# Editing a minibinder against a CobQ/CobB/MinD/ParA domain protein

The target was a bacterial protein containing a CobQ/CobB/MinD/ParA nucleotide binding domain.

Target sequence: MAKNIYLIGGSKGGVGKSLVTMATVDYLQELGESVLLIESDTTNPDVWKAYKDGTEAELVNLDEADGWIQVVNLCESKPDSVVVINTAARNNKGVSAYGETLNSTLVELKRKLVTLWVVNRQRDSLELLKEYMEAIPNSAVHVLRNGYFGEERKFELYNGSKLRAVVEERGGRSVTFPDLADRVSDDIYSKRMSVAVAIKELPLGNRAELARWRNEAKKVLREVMHD

Starting binder, 89 residues: SMSFKEEIEEFARAFADALGLDILSFDVGDDGSGNLAEADIETKDGDDYFFAKLRDSASGDFYVFIYKNNKLLATLNAEQFRELFELLR

Predicted starting complex, target first:
Amino acid sequence: MAKNIYLIGGSKGGVGKSLVTMATVDYLQELGESVLLIESDTTNPDVWKAYKDGTEAELVNLDEADGWIQVVNLCESKPDSVVVINTAARNNKGVSAYGETLNSTLVELKRKLVTLWVVNRQRDSLELLKEYMEAIPNSAVHVLRNGYFGEERKFELYNGSKLRAVVEERGGRSVTFPDLADRVSDDIYSKRMSVAVAIKELPLGNRAELARWRNEAKKVLREVMHD
Amino acid sequence: SMSFKEEIEEFARAFADALGLDILSFDVGDDGSGNLAEADIETKDGDDYFFAKLRDSASGDFYVFIYKNNKLLATLNAEQFRELFELLR
């Protein structure tokens, strides 16, 4: 049985997709999985920069039809690797135009697509999720509230939305992803470090905060990624 | 003779016993280096206690960080950890 494909989505830059992607790769590697990282933010490939030397990683342009074909081919070539796709906000148009390429081939690939959709507290996060679910109907979908923007109760638009009801009726979960102190995330990005490297090499206080965040992130990911 | 992992595990259990915590789940882990070990306690009341034992590479000393519900509760240097652990045992 081929391994799952995880896609990290969200409405725009700064919604926190990169940290969710890094936590996802870190969790899978801790479980002993082989990971193939696909970075689609070709302008600001922060996750790729942090992981390319320690993890199999590819840059793919999901604004173009060819990029979606590459994703399918990579998934086919690596059935024993868990695939993790980091998307850029601008890729949402490409999802609508070309996402059927991945959606329609999941049966042939014999792989499950699981989307982790990161939301802020604004309406645009919900509108783009709705469009995504229409474009890629064969994906399981879970919603991750980014704790950077506040506690779970502060996400009133999502929490009370009909979209949440649709997500949960389809078996999706709505969870809250932990906030990481800016000092630590800035350090990770500027030094181009994976989580595993950062927890060994950053200053003591940063390592402690990272350990706390990593522990909470694993609990959240366990709920949505299934062994 | 105890590893980082064994020490934080025993400390977290002693800590829980001293506070009378009603444990729902208990998890321990390390990175295999001897420089990081962690323990996490979920209580039946919905509280979380997270313990991180970290070796500072510059000094060679270690510190233990204790979080309750994701807020830093205490930082112990090696001397403070040993004294408290001895008291709790």

The site was a helical surface where the target's nonpolar Ile199, Leu204, Ala208 and Ala211 lay among charged residues, including Arg207, Arg212 and Lys219. The binder faced it with strands and loops. All structures and outcomes here were computed predictions, not laboratory measurements. Each mutant was made from, and compared with, the best design so far, called the parent sequence.

## Asn35Glu and Asp40Gly

The binder's loop residue Asn35 had a backbone hydrogen bond with target Arg207. Its Asp40, on strand 2, hydrogen-bonded to Asn215 and formed a salt bridge with Lys219. Predicted affinity fell after these edits.

Glu35 only grazed Arg207, and Gly40 kept no steady contact. The lost polar bonds probably mattered, though either edit could have been responsible.

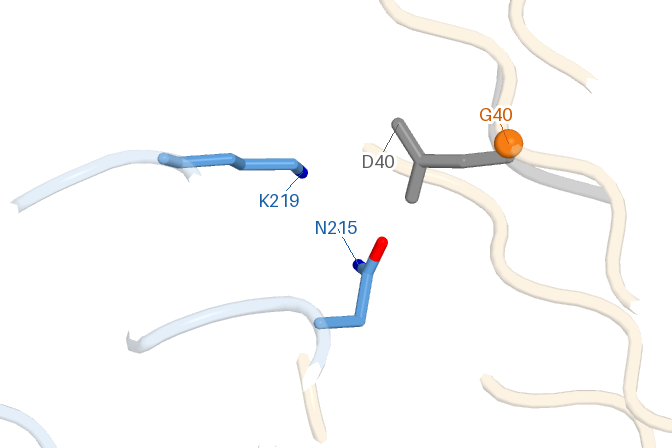
Asp40Gly beside target Asn215 and Lys219, with the old side chain gray, the new one orange and target residues blue. In every panel, a dashed line is a polar contact in that particular model; the text follows the consensus of the predictions, so the two can differ.

## Val28Ser and Leu36Met

Binder Val28, on strand 1, had no lasting target contact, while Leu36, on strand 2, rested against target Ile199. Binding was expected to stay about level.

Ser28 also stayed clear of the target. Met36 brushed Ile199 and Arg214, and binder Asn35 lost its bond to Arg207. Flexible methionine apparently offered no advantage over leucine.

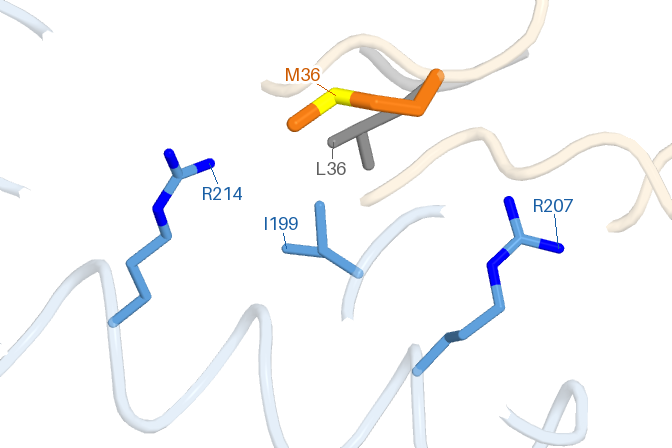
Leu36Met with target Ile199, Arg207 and Arg214.

## Ser57Asn and Tyr67Phe

The binder's loop residue Ser57 made no steady contact. Tyr67, on strand 4, hydrogen-bonded to the backbone of target Ala208 and lay against Arg212. This mutant was predicted to bind more tightly and became the parent sequence.

Asn57 hydrogen-bonded to the backbone of Lys200, and Phe67 packed against Ala208 and Arg212. Binder Asp56 gained contact with Leu204, while Asn35 lost its bond to Arg207. The longer amide may have anchored the loop while the ring sufficed without its hydroxyl, but neither edit was tested alone.

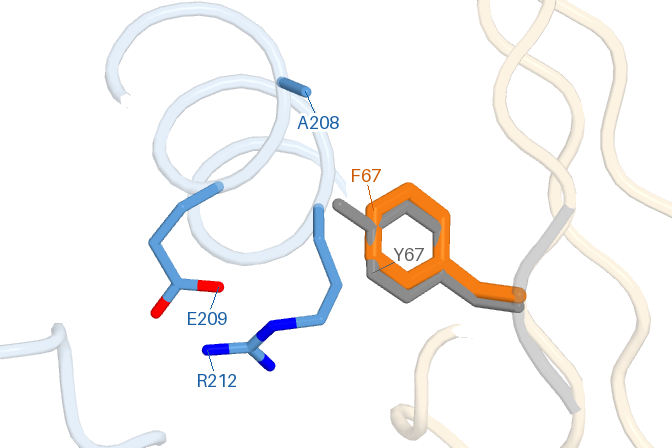
Tyr67Phe with target Ala208, Glu209 and Arg212.

## Asp31Ser and Leu54Phe

The binder's loop residue Asp31 skimmed target Lys200, and Leu54, on strand 3, nestled against Leu204, Arg207 and Ala208. The predicted effect on binding was strongly unfavorable.

Ser31 still skimmed Lys200. Phe54 met Arg207, Ala208 and Ala211 but no longer Leu204. Binder Asp56 also left Leu204, and Asn70 lost a hydrogen bond to Arg212. The larger ring may have disturbed the fit against the helix.

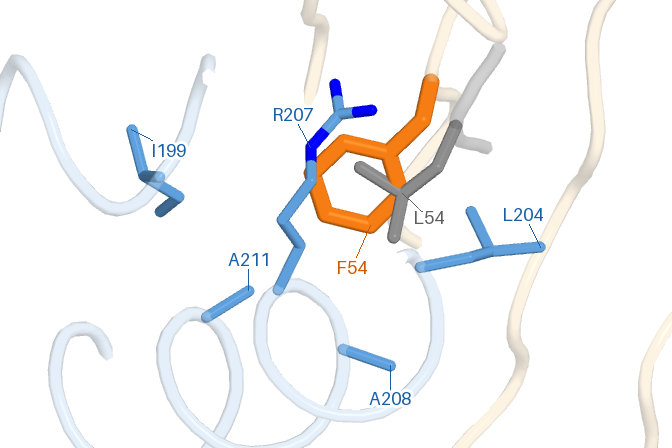
Leu54Phe with target Leu204, Arg207, Ala208 and Ala211.

## Ala52Trp and Phe65Tyr

Binder Ala52, on strand 3, lightly touched target Ala211, and Phe65, on strand 4, covered Leu204 and Ala208. Computed binding dropped sharply.

The mutant could not be placed on the target with confidence. Tryptophan may have been too bulky for the space, or the tyrosine hydroxyl unsuited to a nonpolar patch.

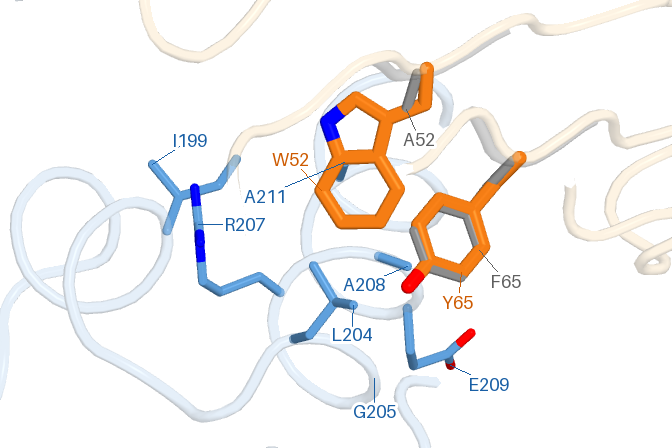
Ala52Trp and Phe65Tyr laid onto the parent's pose, near target Leu204, Ala208 and Ala211.

## Asn57Tyr and Phe67Asp

Binder Asn57 bonded to the backbone of target Lys200, and Phe67 lay on Ala208 and Arg212. The modelled association was far weaker than the parent's.

No reliable pose emerged. The pair removed both a bonding amide and a packing ring, and a negative charge near Arg212 apparently could not compensate.

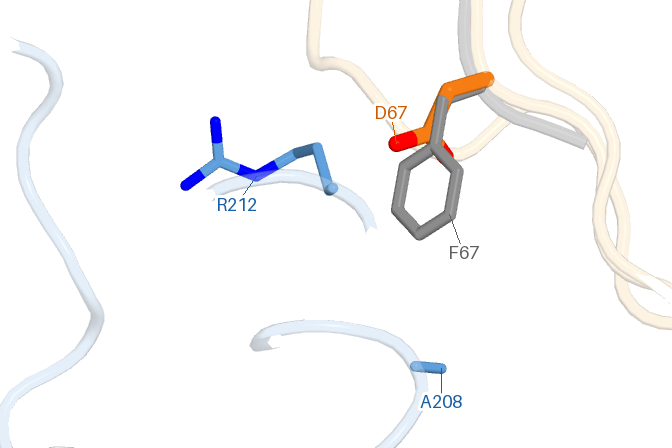
Phe67Asp laid onto the parent's pose, beside target Ala208 and Arg212.

## Ser25Arg and Leu36Trp

Binder Ser25, on strand 1, had no steady partner, and Leu36 contacted target Ile199. Predicted affinity improved, and this mutant became the parent sequence, retaining Asn57 and Phe67.

Trp36 spanned Ile199 and Lys200, while Arg25 packed against Arg222 despite their like charges. Binder Asp31 gained a salt bridge with Lys200, and Asn35 met Lys200 and regained its bond to Arg207. The Glu42 bridge to target Lys219 and the Asp56 contact with Leu204 were lost. The broad indole plausibly covered more nonpolar surface and steadied the nearby loop, although Arg25 may have contributed.

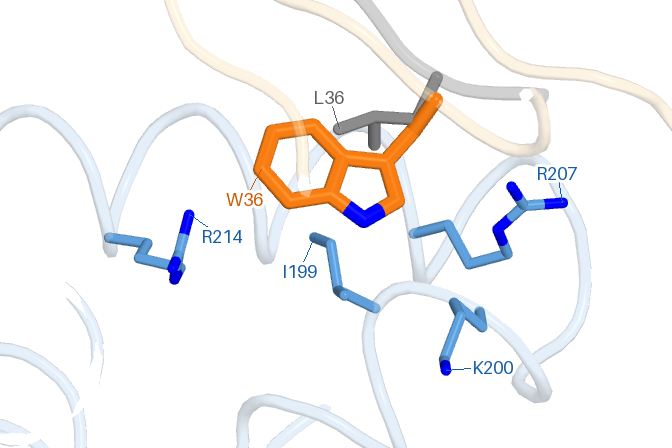
Leu36Trp with target Ile199, Lys200, Arg207 and Arg214.

## Asp40Asn and Asn57Leu

Binder Asp40 engaged target Asn215 and Lys219, and Asn57 bonded to the Lys200 backbone. Binding was expected to decrease.

Asn40 held Asn215 but lost the salt bridge, and Leu57 merely brushed Lys200 and Arg207. Binder Asp31 and Asn35 also lost polar bonds to Lys200 and Arg207, respectively. Leucine's side chain cannot hydrogen-bond, so a looser loop was plausible, as was a cost from leaving Lys219.

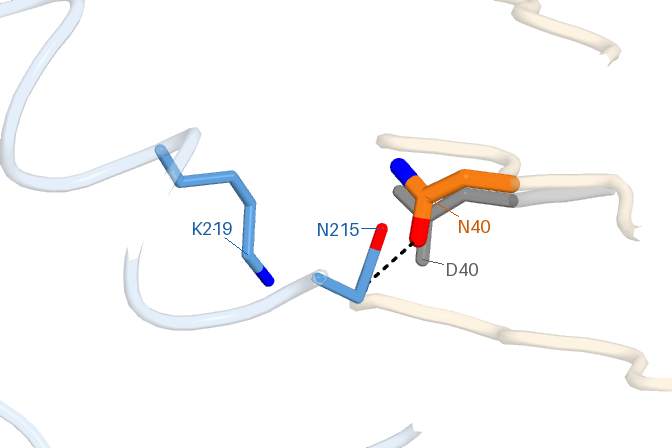
Asp40Asn with target Asn215 and Lys219.

## Phe50Asn and Phe67Tyr

Binder Phe50, on strand 3, sat against target Ala211, Arg212 and Asn215, and Phe67 leaned on Arg212. This mutant was predicted to bind much less tightly.

Its placement was uncertain. Because the starting design had accommodated Tyr67, the likelier cause was replacing a broad nonpolar ring with a small amide at position 50.

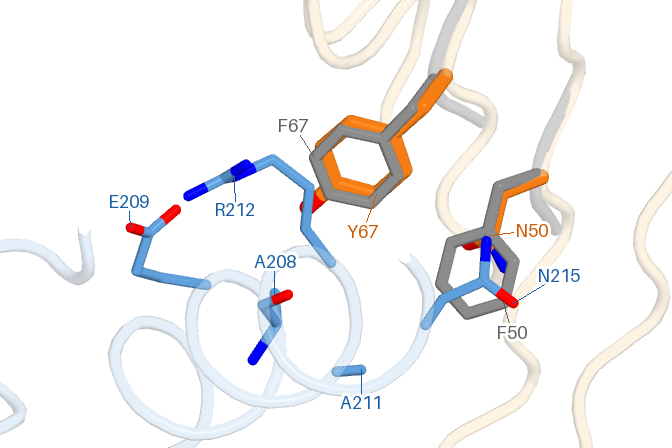
Phe67Tyr and Phe50Asn laid onto the parent's pose, near target Ala211, Arg212 and Asn215.

## Asp27Glu and Leu54Ile

Binder Asp27, on strand 1, just reached target Arg222, and Leu54 contacted Leu204, Arg207 and Ala208. The computed effect on binding was unfavorable.

Glu27 formed a salt bridge with Arg222, and Ile54 kept leucine's partners. Among other shifts, binder Arg25 lost its packing on Arg222 and Asp31 its bridge to Lys200, while Glu42 regained Lys219 as a salt bridge partner. These mixed changes did not clearly explain the result, though isoleucine's different branching may have fitted less well.

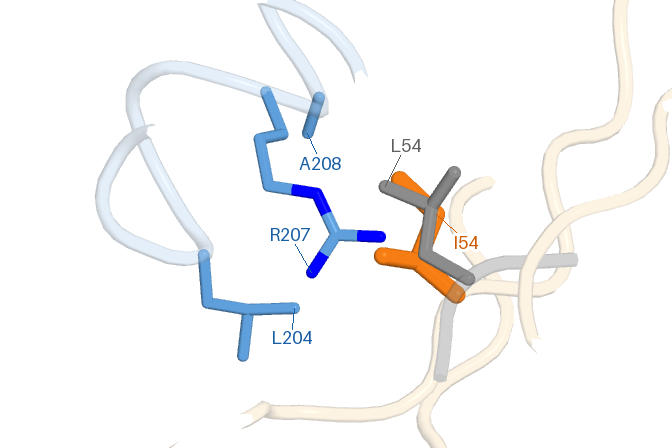
Leu54Ile with target Leu204, Arg207 and Ala208.

## Leu54Phe and Phe65Tyr

Binder Leu54 and Phe65 shared target Leu204 and Ala208, with Leu54 also touching Arg207. Predicted binding decreased steeply.

No trustworthy bound arrangement was found. Each edit had already appeared in a poorly ranked mutant, suggesting that this patch had little tolerance for added bulk or polarity.

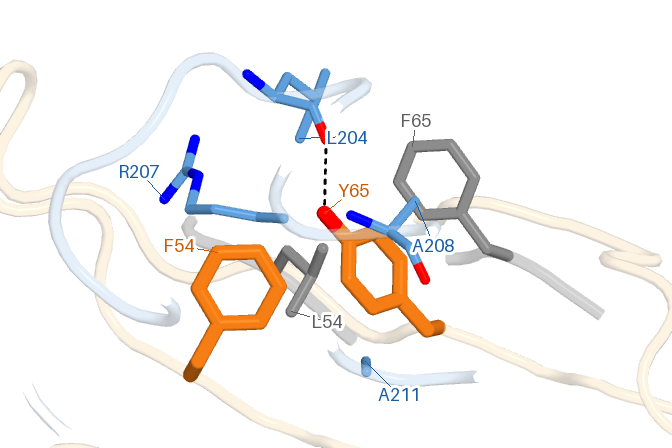
Phe65Tyr and Leu54Phe with target Leu204, Arg207, Ala208 and Ala211.

## Glu42Ile and Asn70Arg

Binder Glu42, on strand 2, lay against target Lys219 and formed a salt bridge with Arg222. The loop residue Asn70 touched Arg212 and Glu216. The modelled interaction was much weaker than the parent's.

Ile42 kept only Lys219, Arg70 kept only Glu216, and binder Glu38 lost its bridge to Arg214. Both edits made the binder more positive, which probably suited this basic surface poorly.

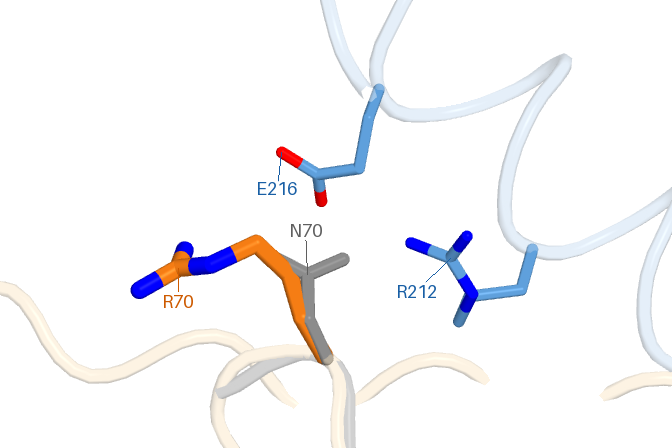
Asn70Arg with target Arg212 and Glu216.

## Leu54Phe and Phe67Tyr

Binder Leu54 packed against target Leu204, Arg207 and Ala208, and Phe67 against Arg212. Predicted affinity was greatly reduced.

No dependable pose was obtained. Phe54 had now accompanied a large drop with three different partner edits, making crowding at this position the leading inference.

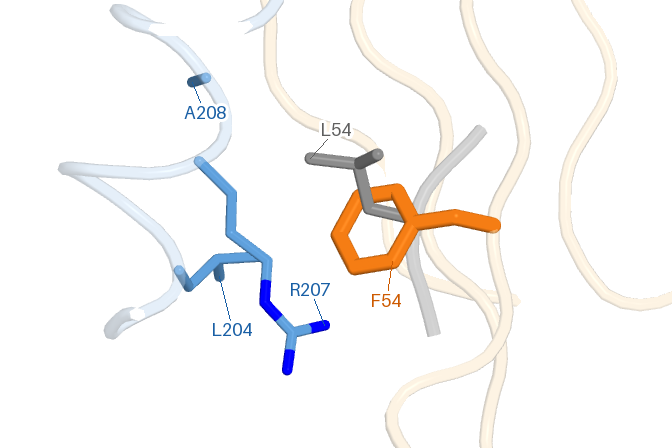
Leu54Phe with target Leu204, Arg207 and Ala208.

## Arg25Tyr and Asp31Ser

Binder Arg25 lay along target Arg222, and Asp31 formed a salt bridge with Lys200. Binding was expected to remain about the same, and the parent sequence was kept.

Tyr25 and Ser31 only grazed those partners. Binder Trp36 shifted from Lys200 to Arg214, Glu42 bridged to Lys219, and Phe67 regained Ala208. The original contacts seemed replaceable, which also pointed away from Asp31Ser as the cause of the earlier drop.

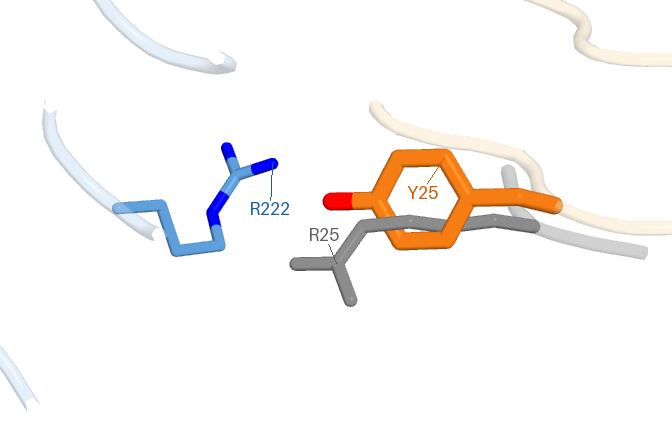
Arg25Tyr with target Arg222.

## Ser33Tyr and Asp40Tyr

The binder's loop residue Ser33 lightly touched target Lys200, and Asp40 bonded to Asn215 and Lys219. This mutant was predicted to bind about as tightly as the parent sequence, which was kept.

Tyr33 made no steady contact, while Tyr40 packed against Asn215 and Lys219. Binder Trp36 again traded Lys200 for Arg214, and Asp31 and Asn35 lost polar bonds. Ring packing may have replaced the salt bridge at position 40, whereas glycine and asparagine had supplied neither with Lys219.

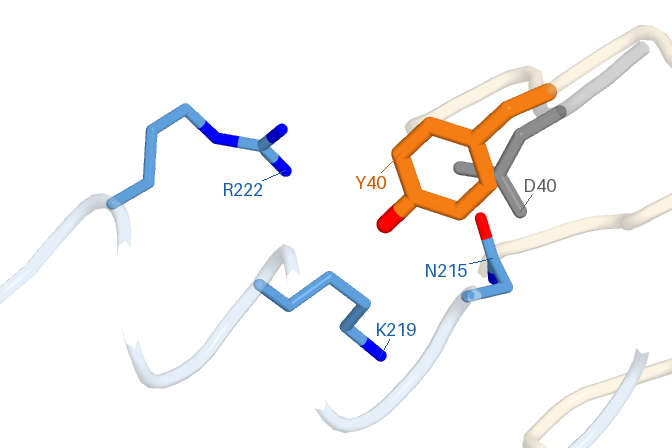
Asp40Tyr with target Asn215, Lys219 and Arg222.

## The best design

The best design carried Ser25Arg, Leu36Trp, Ser57Asn and Tyr67Phe. It ranked above the start, with a confidently predicted interface.

Final sequence: SMSFKEEIEEFARAFADALGLDILRFDVGDDGSGNWAEADIETKDGDDYFFAKLRDNASGDFYVFIFKNNKLLATLNAEQFRELFELLR

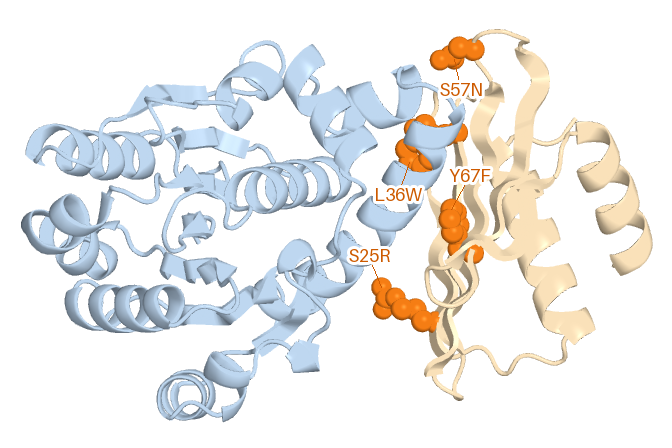
The final complex, with the target pale blue, the binder pale orange and side chains that differ from the start as orange spheres.

## What the predictions favor

The predictions favored a closely fitted nonpolar center. Binder Leu54, Tyr63 and Phe65 covered target Leu204, while Phe50 and Phe67 lay along the stretch from Ala211 to Asn215. Leucine was preferred at binder position 54, a small residue at 52, and phenylalanine at 50, 65 and 67. Tryptophan at 36, over target Ile199, and asparagine at 57, bonded to the Lys200 backbone, each came with a predicted gain.

Around that center, acidic binder residues at 38, 40, 42 and 48 complemented target Arg214, Lys218, Lys219 and Arg222. Position 40 also accepted tyrosine, apparently because it stayed in contact with Lys219, and positions 25, 28, 31 and 33 tolerated change.

The predictions argued against enlarging binder positions 52 and 54, making 50, 65 or 67 more polar, and combining the loss of Glu42 with arginine at 70. Because all edits came in pairs, these preferences remained inferences, with the avoidance of Phe54 the best supported.